The target was large ribosomal subunit protein eL31.

Target sequence: MAPAKKGGEKKKGRSAINEVVTREYTINIHKCIHGVGFQKRAPRALKEIRKFAMKEMGTPDVRMDTRLNKAVWAKGIRNVPYRIRVRLSRKHNEDEDSPNKLYMLVTYVPVTTFKNLQTVNVDEN

Starting minibinder sequence: QKLEEFIAALREFRDFLRLYRAFLEDIENGGEDDDEENEEAMELYMERFEILVRELIELFRELQ

Backbone model:
Amino acid sequence: MAPAKKGGEKKKGRSAINEVVTREYTINIHKCIHGVGFQKRAPRALKEIRKFAMKEMGTPDVRMDTRLNKAVWAKGIRNVPYRIRVRLSRKHNEDEDSPNKLYMLVTYVPVTTFKNLQTVNVDEN
Amino acid sequence: QKLEEFIAALREFRDFLRLYRAFLEDIENGGEDDDEENEEAMELYMERFEILVRELIELFRELQ
Repeated sequence: MAPAKKGGEKKKGRSAINEVVTREYTINIHKCIHGVGFQKRAPRALKEIRKFAMKEMGTPDVRMDTRLNKAVWAKGIRNVPYRIRVRLSRKHNEDEDSPNKLYMLVTYVPVTTFKNLQTVNVDEN
Repeated sequence: QKLEEFIAALREFRDFLRLYRAFLEDIENGGEDDDEENEEAMELYMERFEILVRELIELFRELQ
């Protein structure tokens, strides 16, 4: 058993303060655009996605990937998606102009169904 | 095909401009939303505009 003790059962070296983390979420857009005029639905959806990211990950510098922007706007002339799967990634900010050393990148996750989708951690970095 | 992607991007830009015009008309006619909401929406329209223009330029360069 001596040589088998170097790995441990699970990733133990996890830092409770891991500054780089990635998680996938499903956001309910329909609730936030109910009753909103068609010309304002996509802006409202993007605003809610940004608010969600700030709330869940605590990083005020939220940047939305162009594919996410396209997903919201491309169908969103009159057909903003009712639900959207996103990946929130906290990354190191290399721009010294920002007071924050971390930023949040929100990316689009294309899915065919939202059934049984739950919040998951994704170890990219 | 690259040309088909560029034409699709042009159509998307046209549709965006139509939507933007409707948004401006809604503001001009005293829509129900307050000024703060309209300003935030305007910022997001400008963000989308910049993305669309950048994509059009990139697709046009790929046609060469």

Every structure and effect reported here came from a model's prediction of the interface, not from measurement.

The first trial combined A41→G and L44→V in the binder's second helix, and gave a poorer predicted binder than the starting design, which served as the baseline. Binder A41 had rested against target P43, and binder L44 against target P43 and L46. The variant could not be placed reliably on the target, so its contacts were unknown. Both swaps removed nonpolar surface, and glycine also tends to loosen a helix, so either may have been responsible.

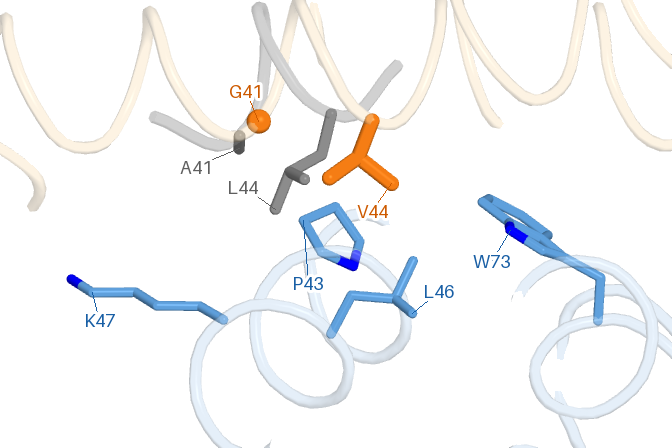
Binder swaps A41→G and L44→V are shown with target P43, L46, K47 and W73, with old side chains in gray, new ones in orange and target residues in blue. Each close-up shows one of several predicted models, with close polar atoms joined by dashes; the discussion ignores those that don't recur across predictions.

Pairing A22→S in the first helix with R48→T in the second was predicted to destabilize the complex. In the baseline, binder A22 touched target F38, while binder R48 hydrogen-bonded to target N69 and lay against W73. No dependable arrangement emerged for the variant. Threonine may have been too short to replace the arginine's contacts, although its effect could not be separated from that of the serine.

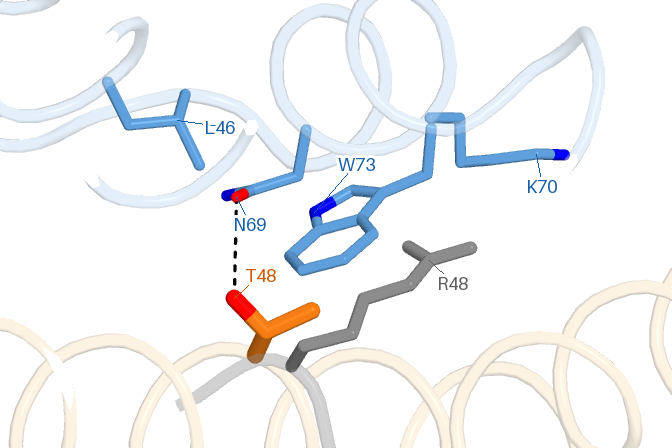
Binder swap R48→T is shown with target L46, N69, K70 and W73.

The single swap E40→W, in the second helix, produced a much poorer predicted binder. The glutamate had lain against target K47 and formed a salt bridge with it, whereas the tryptophan variant yielded no trustworthy model of the complex. Both the lost charge and the bulk of the new ring were possible causes.

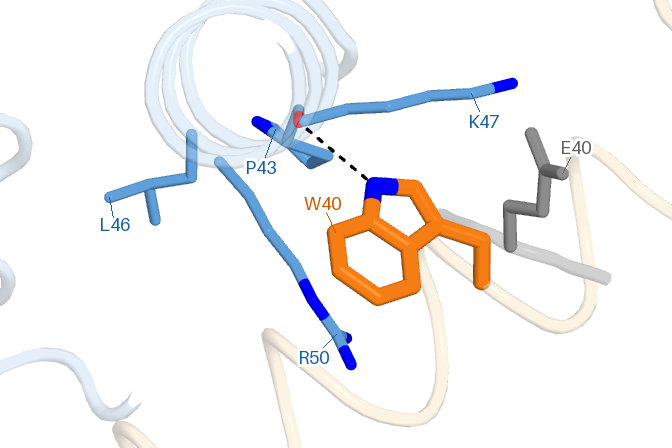
Binder swap E40→W is shown with target P43, L46, K47 and R50.

At the same position, E40→Q left predicted stability about unchanged. The glutamine only grazed target K47, and elsewhere binder L19 gained a contact with target I77. The salt bridge therefore appeared dispensable, suggesting that tryptophan had been harmful through its size or shape more than its lack of charge. Like other swaps that merely matched the baseline, this one was not carried forward.

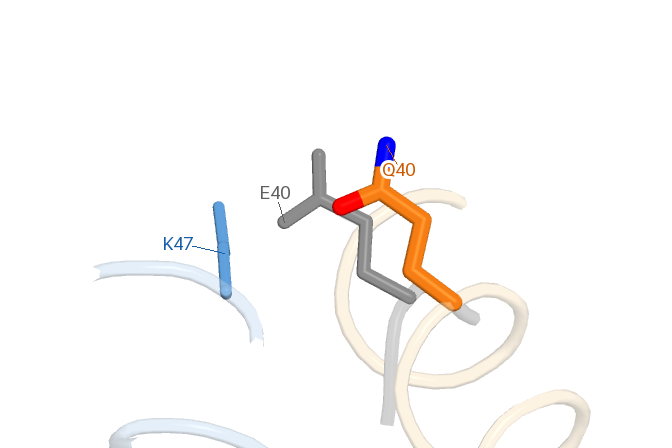
Binder swap E40→Q is shown with target K47.

A design carrying D26→A in the first helix and E47→W in the second was expected to bind about as well as the baseline. The alanine still touched target Q39 but gave up the aspartate's hydrogen bond to it and its salt bridge with target K40. Binder E47 had only skirted target R50 and N69, whereas the tryptophan spread across M64, D65, T66 and N69. Binder L19 and I51 also reached target I77 and K70, respectively, and binder E40 lost its salt bridge. The gains may have offset the losses, or neither may have mattered much.

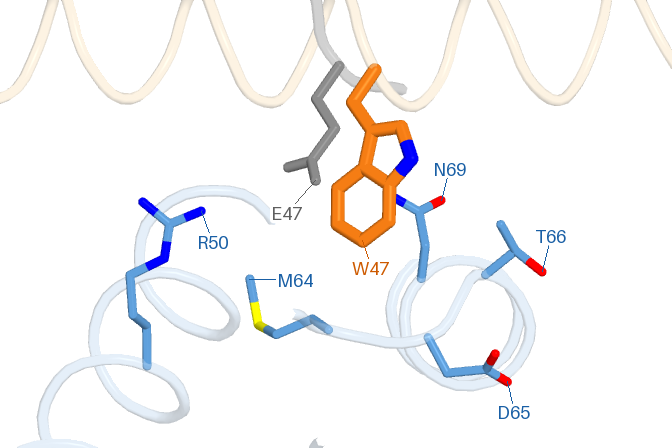
Binder swap E47→W is shown with target R50, M64, D65, T66 and N69.

The swap R48→H, in the second helix, was predicted to stabilize the complex and became part of the baseline. Histidine preserved the hydrogen bond to target N69 and the contact with W73, and added a contact with K70. That target lysine also gained a salt bridge with binder E12 and a contact with binder I51. A compact, largely neutral ring plausibly suited this site because it could still hydrogen-bond and meet the tryptophan without placing a positive charge beside the lysine.

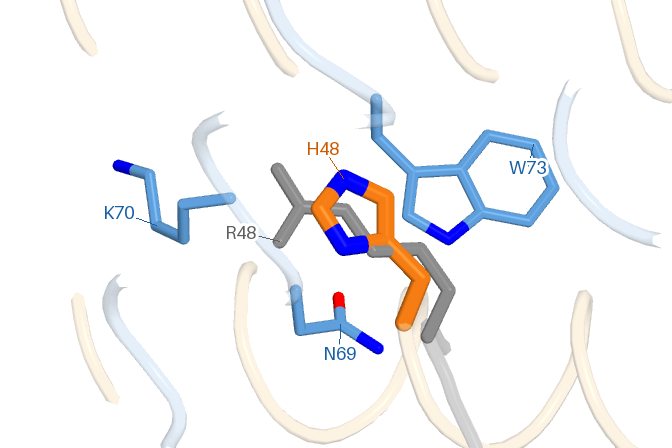
Binder swap R48→H is shown with target N69, K70 and W73.

In the loop between the binder's helices, E32→D made no appreciable difference to predicted binding. The glutamate had made only marginal contact with target K40, and the shorter aspartate had no consistent partner on the target. This position seemed to contribute little to the interface.

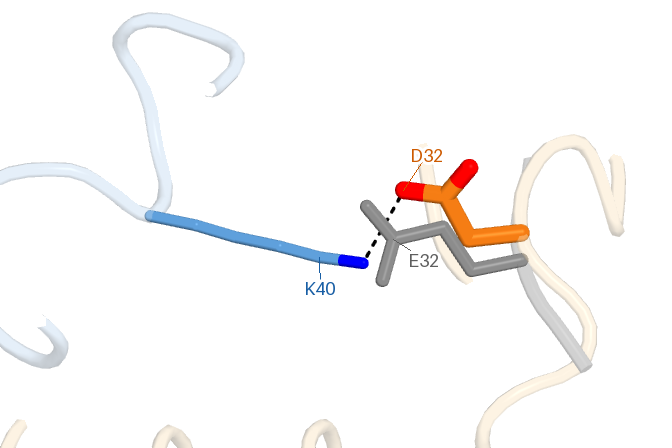
Binder swap E32→D is shown with target K40.

Predicted binding was also about the same after A22→F in the first helix. Phenylalanine met target F38, just as alanine had, and found no further partner. Although neighboring aromatic rings can interact favorably, the larger side chain brought no evident benefit here, and the baseline kept its alanine.

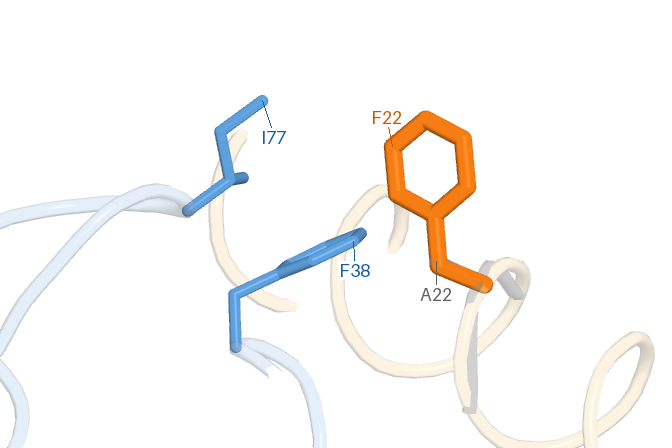
Binder swap A22→F is shown with target F38 and I77.

Together, the second-helix swaps E40→I and E47→K were predicted neither to stabilize nor to destabilize the complex. Isoleucine replaced the salt bridge to target K47 with packing against the same residue, and the new binder lysine, like the glutamate before it, scarcely reached target N69. Meanwhile binder E37 paired with target K47, binder E43 paired with target R50, and binder L44 gained contact with target K47. Neighboring acidic residues may thus have compensated for the missing glutamate.

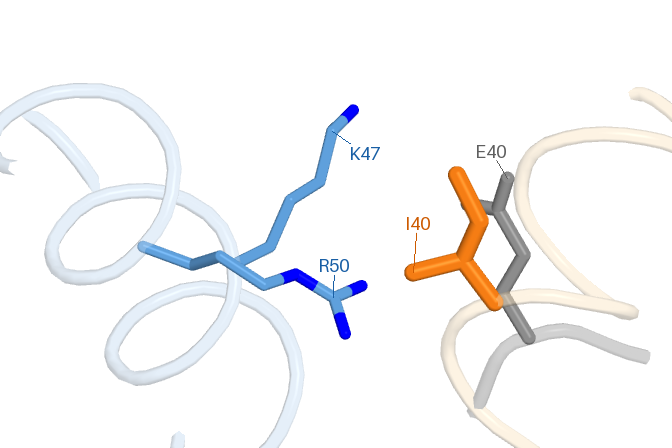
Binder swap E40→I is shown with target K47 and R50.

With L19→M in the first helix and E55→N in the second, the design was expected to be a weaker binder and was set aside. Methionine retained the leucine's contacts with target F38, W73 and I77 but not with Q39, against which binder D26 also stopped packing. Asparagine made no lasting contact with the target, and the salt bridges to target K70 from both binder E55 and E12 disappeared. Depriving that lysine of its acidic partners was a plausible cause, though the methionine could also have contributed.

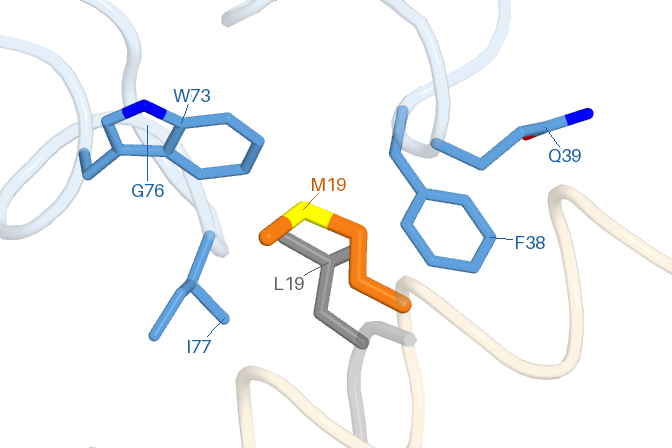
Binder swap L19→M is shown with target F38, Q39, W73, G76 and I77.

Near the start of the second helix, E37→L gave a predicted binder on a par with the baseline. The glutamate's salt bridge with target R44 was lost, and leucine only brushed target R44 and K47. This ion pair apparently added little, as is common when charged groups can be satisfied by water instead.

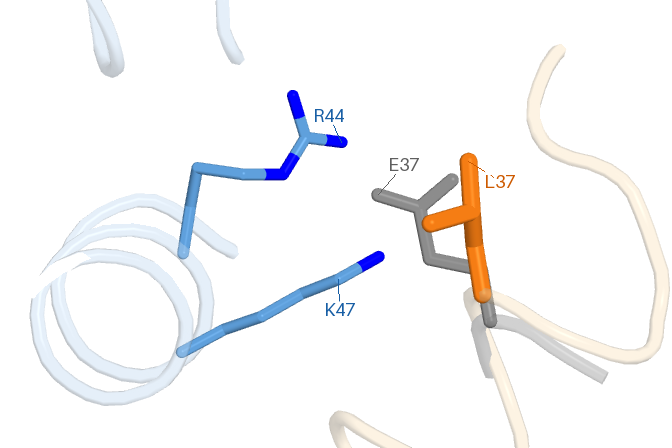
Binder swap E37→L is shown with target R44 and K47.

Combining D26→A with L44→M had little effect on the predicted stability of the complex. Alanine again stayed against target Q39 while forfeiting the hydrogen bond to it and the salt bridge with K40. Methionine covered target P43 and L46, as leucine had, and extended to K47. Since both trials containing D26→A were neutral, the aspartate's polar contacts seemed inessential, although the accompanying swap could have masked a cost in each.

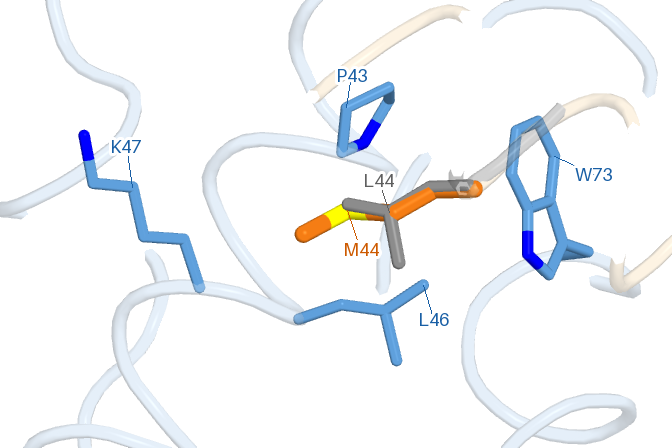
Binder swap L44→M is shown with target P43, L46, K47 and W73.

The pair L44→I and H48→K resulted in a poorer predicted binder. Isoleucine held on to target P43 and L46 and added K47, much as methionine had. Lysine kept only the contact with target W73, losing the histidine's hydrogen bond to N69 and its contact with K70. Binder E12 and I51 also disengaged from target K70. This pattern pointed to binder position 48 and was consistent with repulsion between the lysines, but a cost from the β-branched isoleucine within the helix could not be excluded.

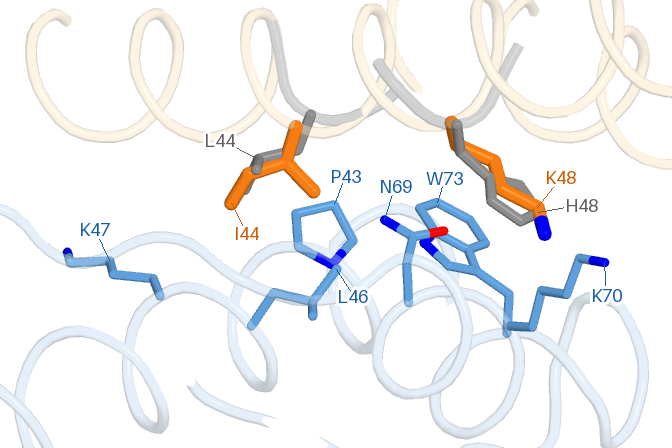
Binder swaps L44→I and H48→K are shown with target P43, L46, K47, N69, K70 and W73.

The first-helix swaps F16→H and L19→Y yielded a design expected to be a stronger binder, and both joined H48 in the baseline. The new histidine lay against target W73, as phenylalanine had. Whereas leucine had touched target F38, Q39, W73 and I77, tyrosine settled on the target loop at G76 and I77. Binder A22 lost its contact with target F38, and binder D26 its salt bridge with target K40. A flat ring may have fitted well against the backbone exposed at the glycine, but the contacts did not clearly explain the gain, and neither swap was tested alone.

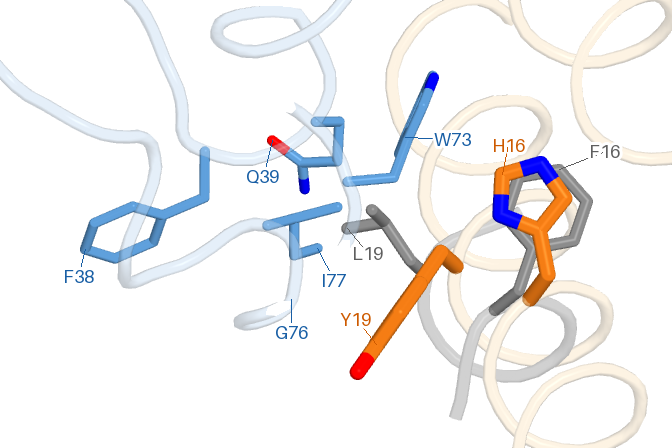
Binder swaps F16→H and L19→Y are shown with target F38, Q39, W73, G76 and I77.

In the second helix, Y45→L was predicted to destabilize the complex severely. The tyrosine had hydrogen-bonded to the backbone of target Q39 while touching both P43 and W73. Leucine reached only target W73, and binder F23 also came away from target Q39. The tyrosine probably tied these parts of the site together, a role for which leucine lacked both the length and the hydroxyl group, and it remained in the baseline.

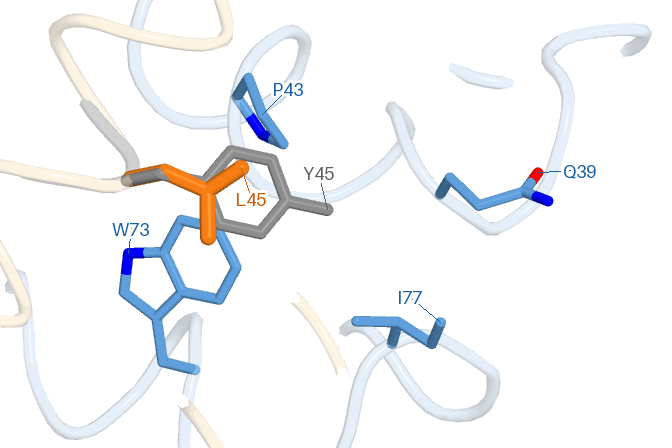
Binder swap Y45→L is shown with target Q39, P43, W73 and I77.

Introducing Q1→G at the binder's amino terminus together with D26→F gave a better predicted binder, which became the baseline. Neither residue at position 1 engaged the target persistently. Binder D26 had by then been left touching only target Q39, whereas phenylalanine lay across both Q39 and K40, and binder E37 gained a salt bridge with target K40. Glutamine and lysine have nonpolar stems, which a ring can cover more fully than aspartate or alanine can. The phenylalanine was thus the likelier source of the gain, although the trial did not isolate it.

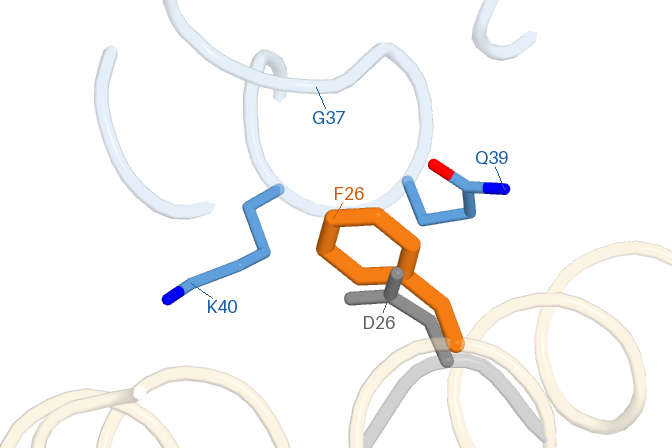
Binder swap D26→F is shown with target G37, Q39 and K40.

With E40→Q and L44→E, predicted binding stayed close to that of the baseline, and neither swap was kept. Glutamine exchanged the salt bridge with target K47 for a hydrogen bond and packing. The glutamate at binder position 44 still lay on target P43 and L46, and both it and binder E47 formed salt bridges with target R50. Its methylene groups may have stood in for leucine, while the added ion pairs brought no clear net advantage.

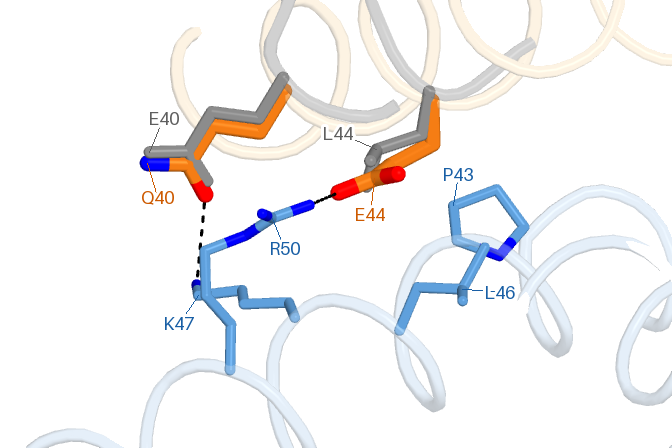
Binder swaps E40→Q and L44→E are shown with target P43, L46, K47 and R50.

The best design overall carried Q1→G, F16→H, L19→Y, D26→F and R48→H. It was a far better predicted binder than the starting design, and its interface was modelled with confidence.

Final sequence: GKLEEFIAALREFRDHLRYYRAFLEFIENGGEDDDEENEEAMELYMEHFEILVRELIELFRELQ

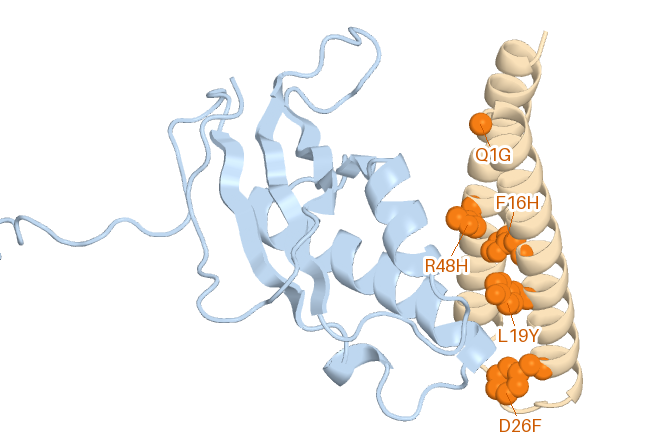
The whole final complex is shown with the target in pale blue, the binder in pale orange and the side chains that differ from the start as orange spheres.

Taken together, the predictions favored a binder that presented rings to the surface around target Q39, P43 and W73. The clearest evidence concerned binder positions 45 and 48, where tyrosine bonded to the backbone of target Q39 while spanning P43 and W73, and histidine bonded to target N69 while meeting K70 and W73. On the first helix, the predictions favored H16 against target W73, Y19 on target G76 and I77, and F26 alongside F23 over target Q39 and K40, although these swaps were assessed only in pairs. Acidic partners for target K70, supplied by binder E12 and E55, also appeared worth preserving, as did the packing of binder A41 and L44 around target P43.

The salt bridges from binder positions 37 and 40 were replaceable, position 44 accepted methionine or glutamate in combination with other swaps, and extra bulk at 22 or 47 brought no evident gain. The predictions argued most strongly against tryptophan at 40 and leucine at 45. With less certainty, because the swaps came in pairs, they also disfavored lysine or threonine at 48, removal of the charge at 55, glycine at 41 and β-branched side chains at 44.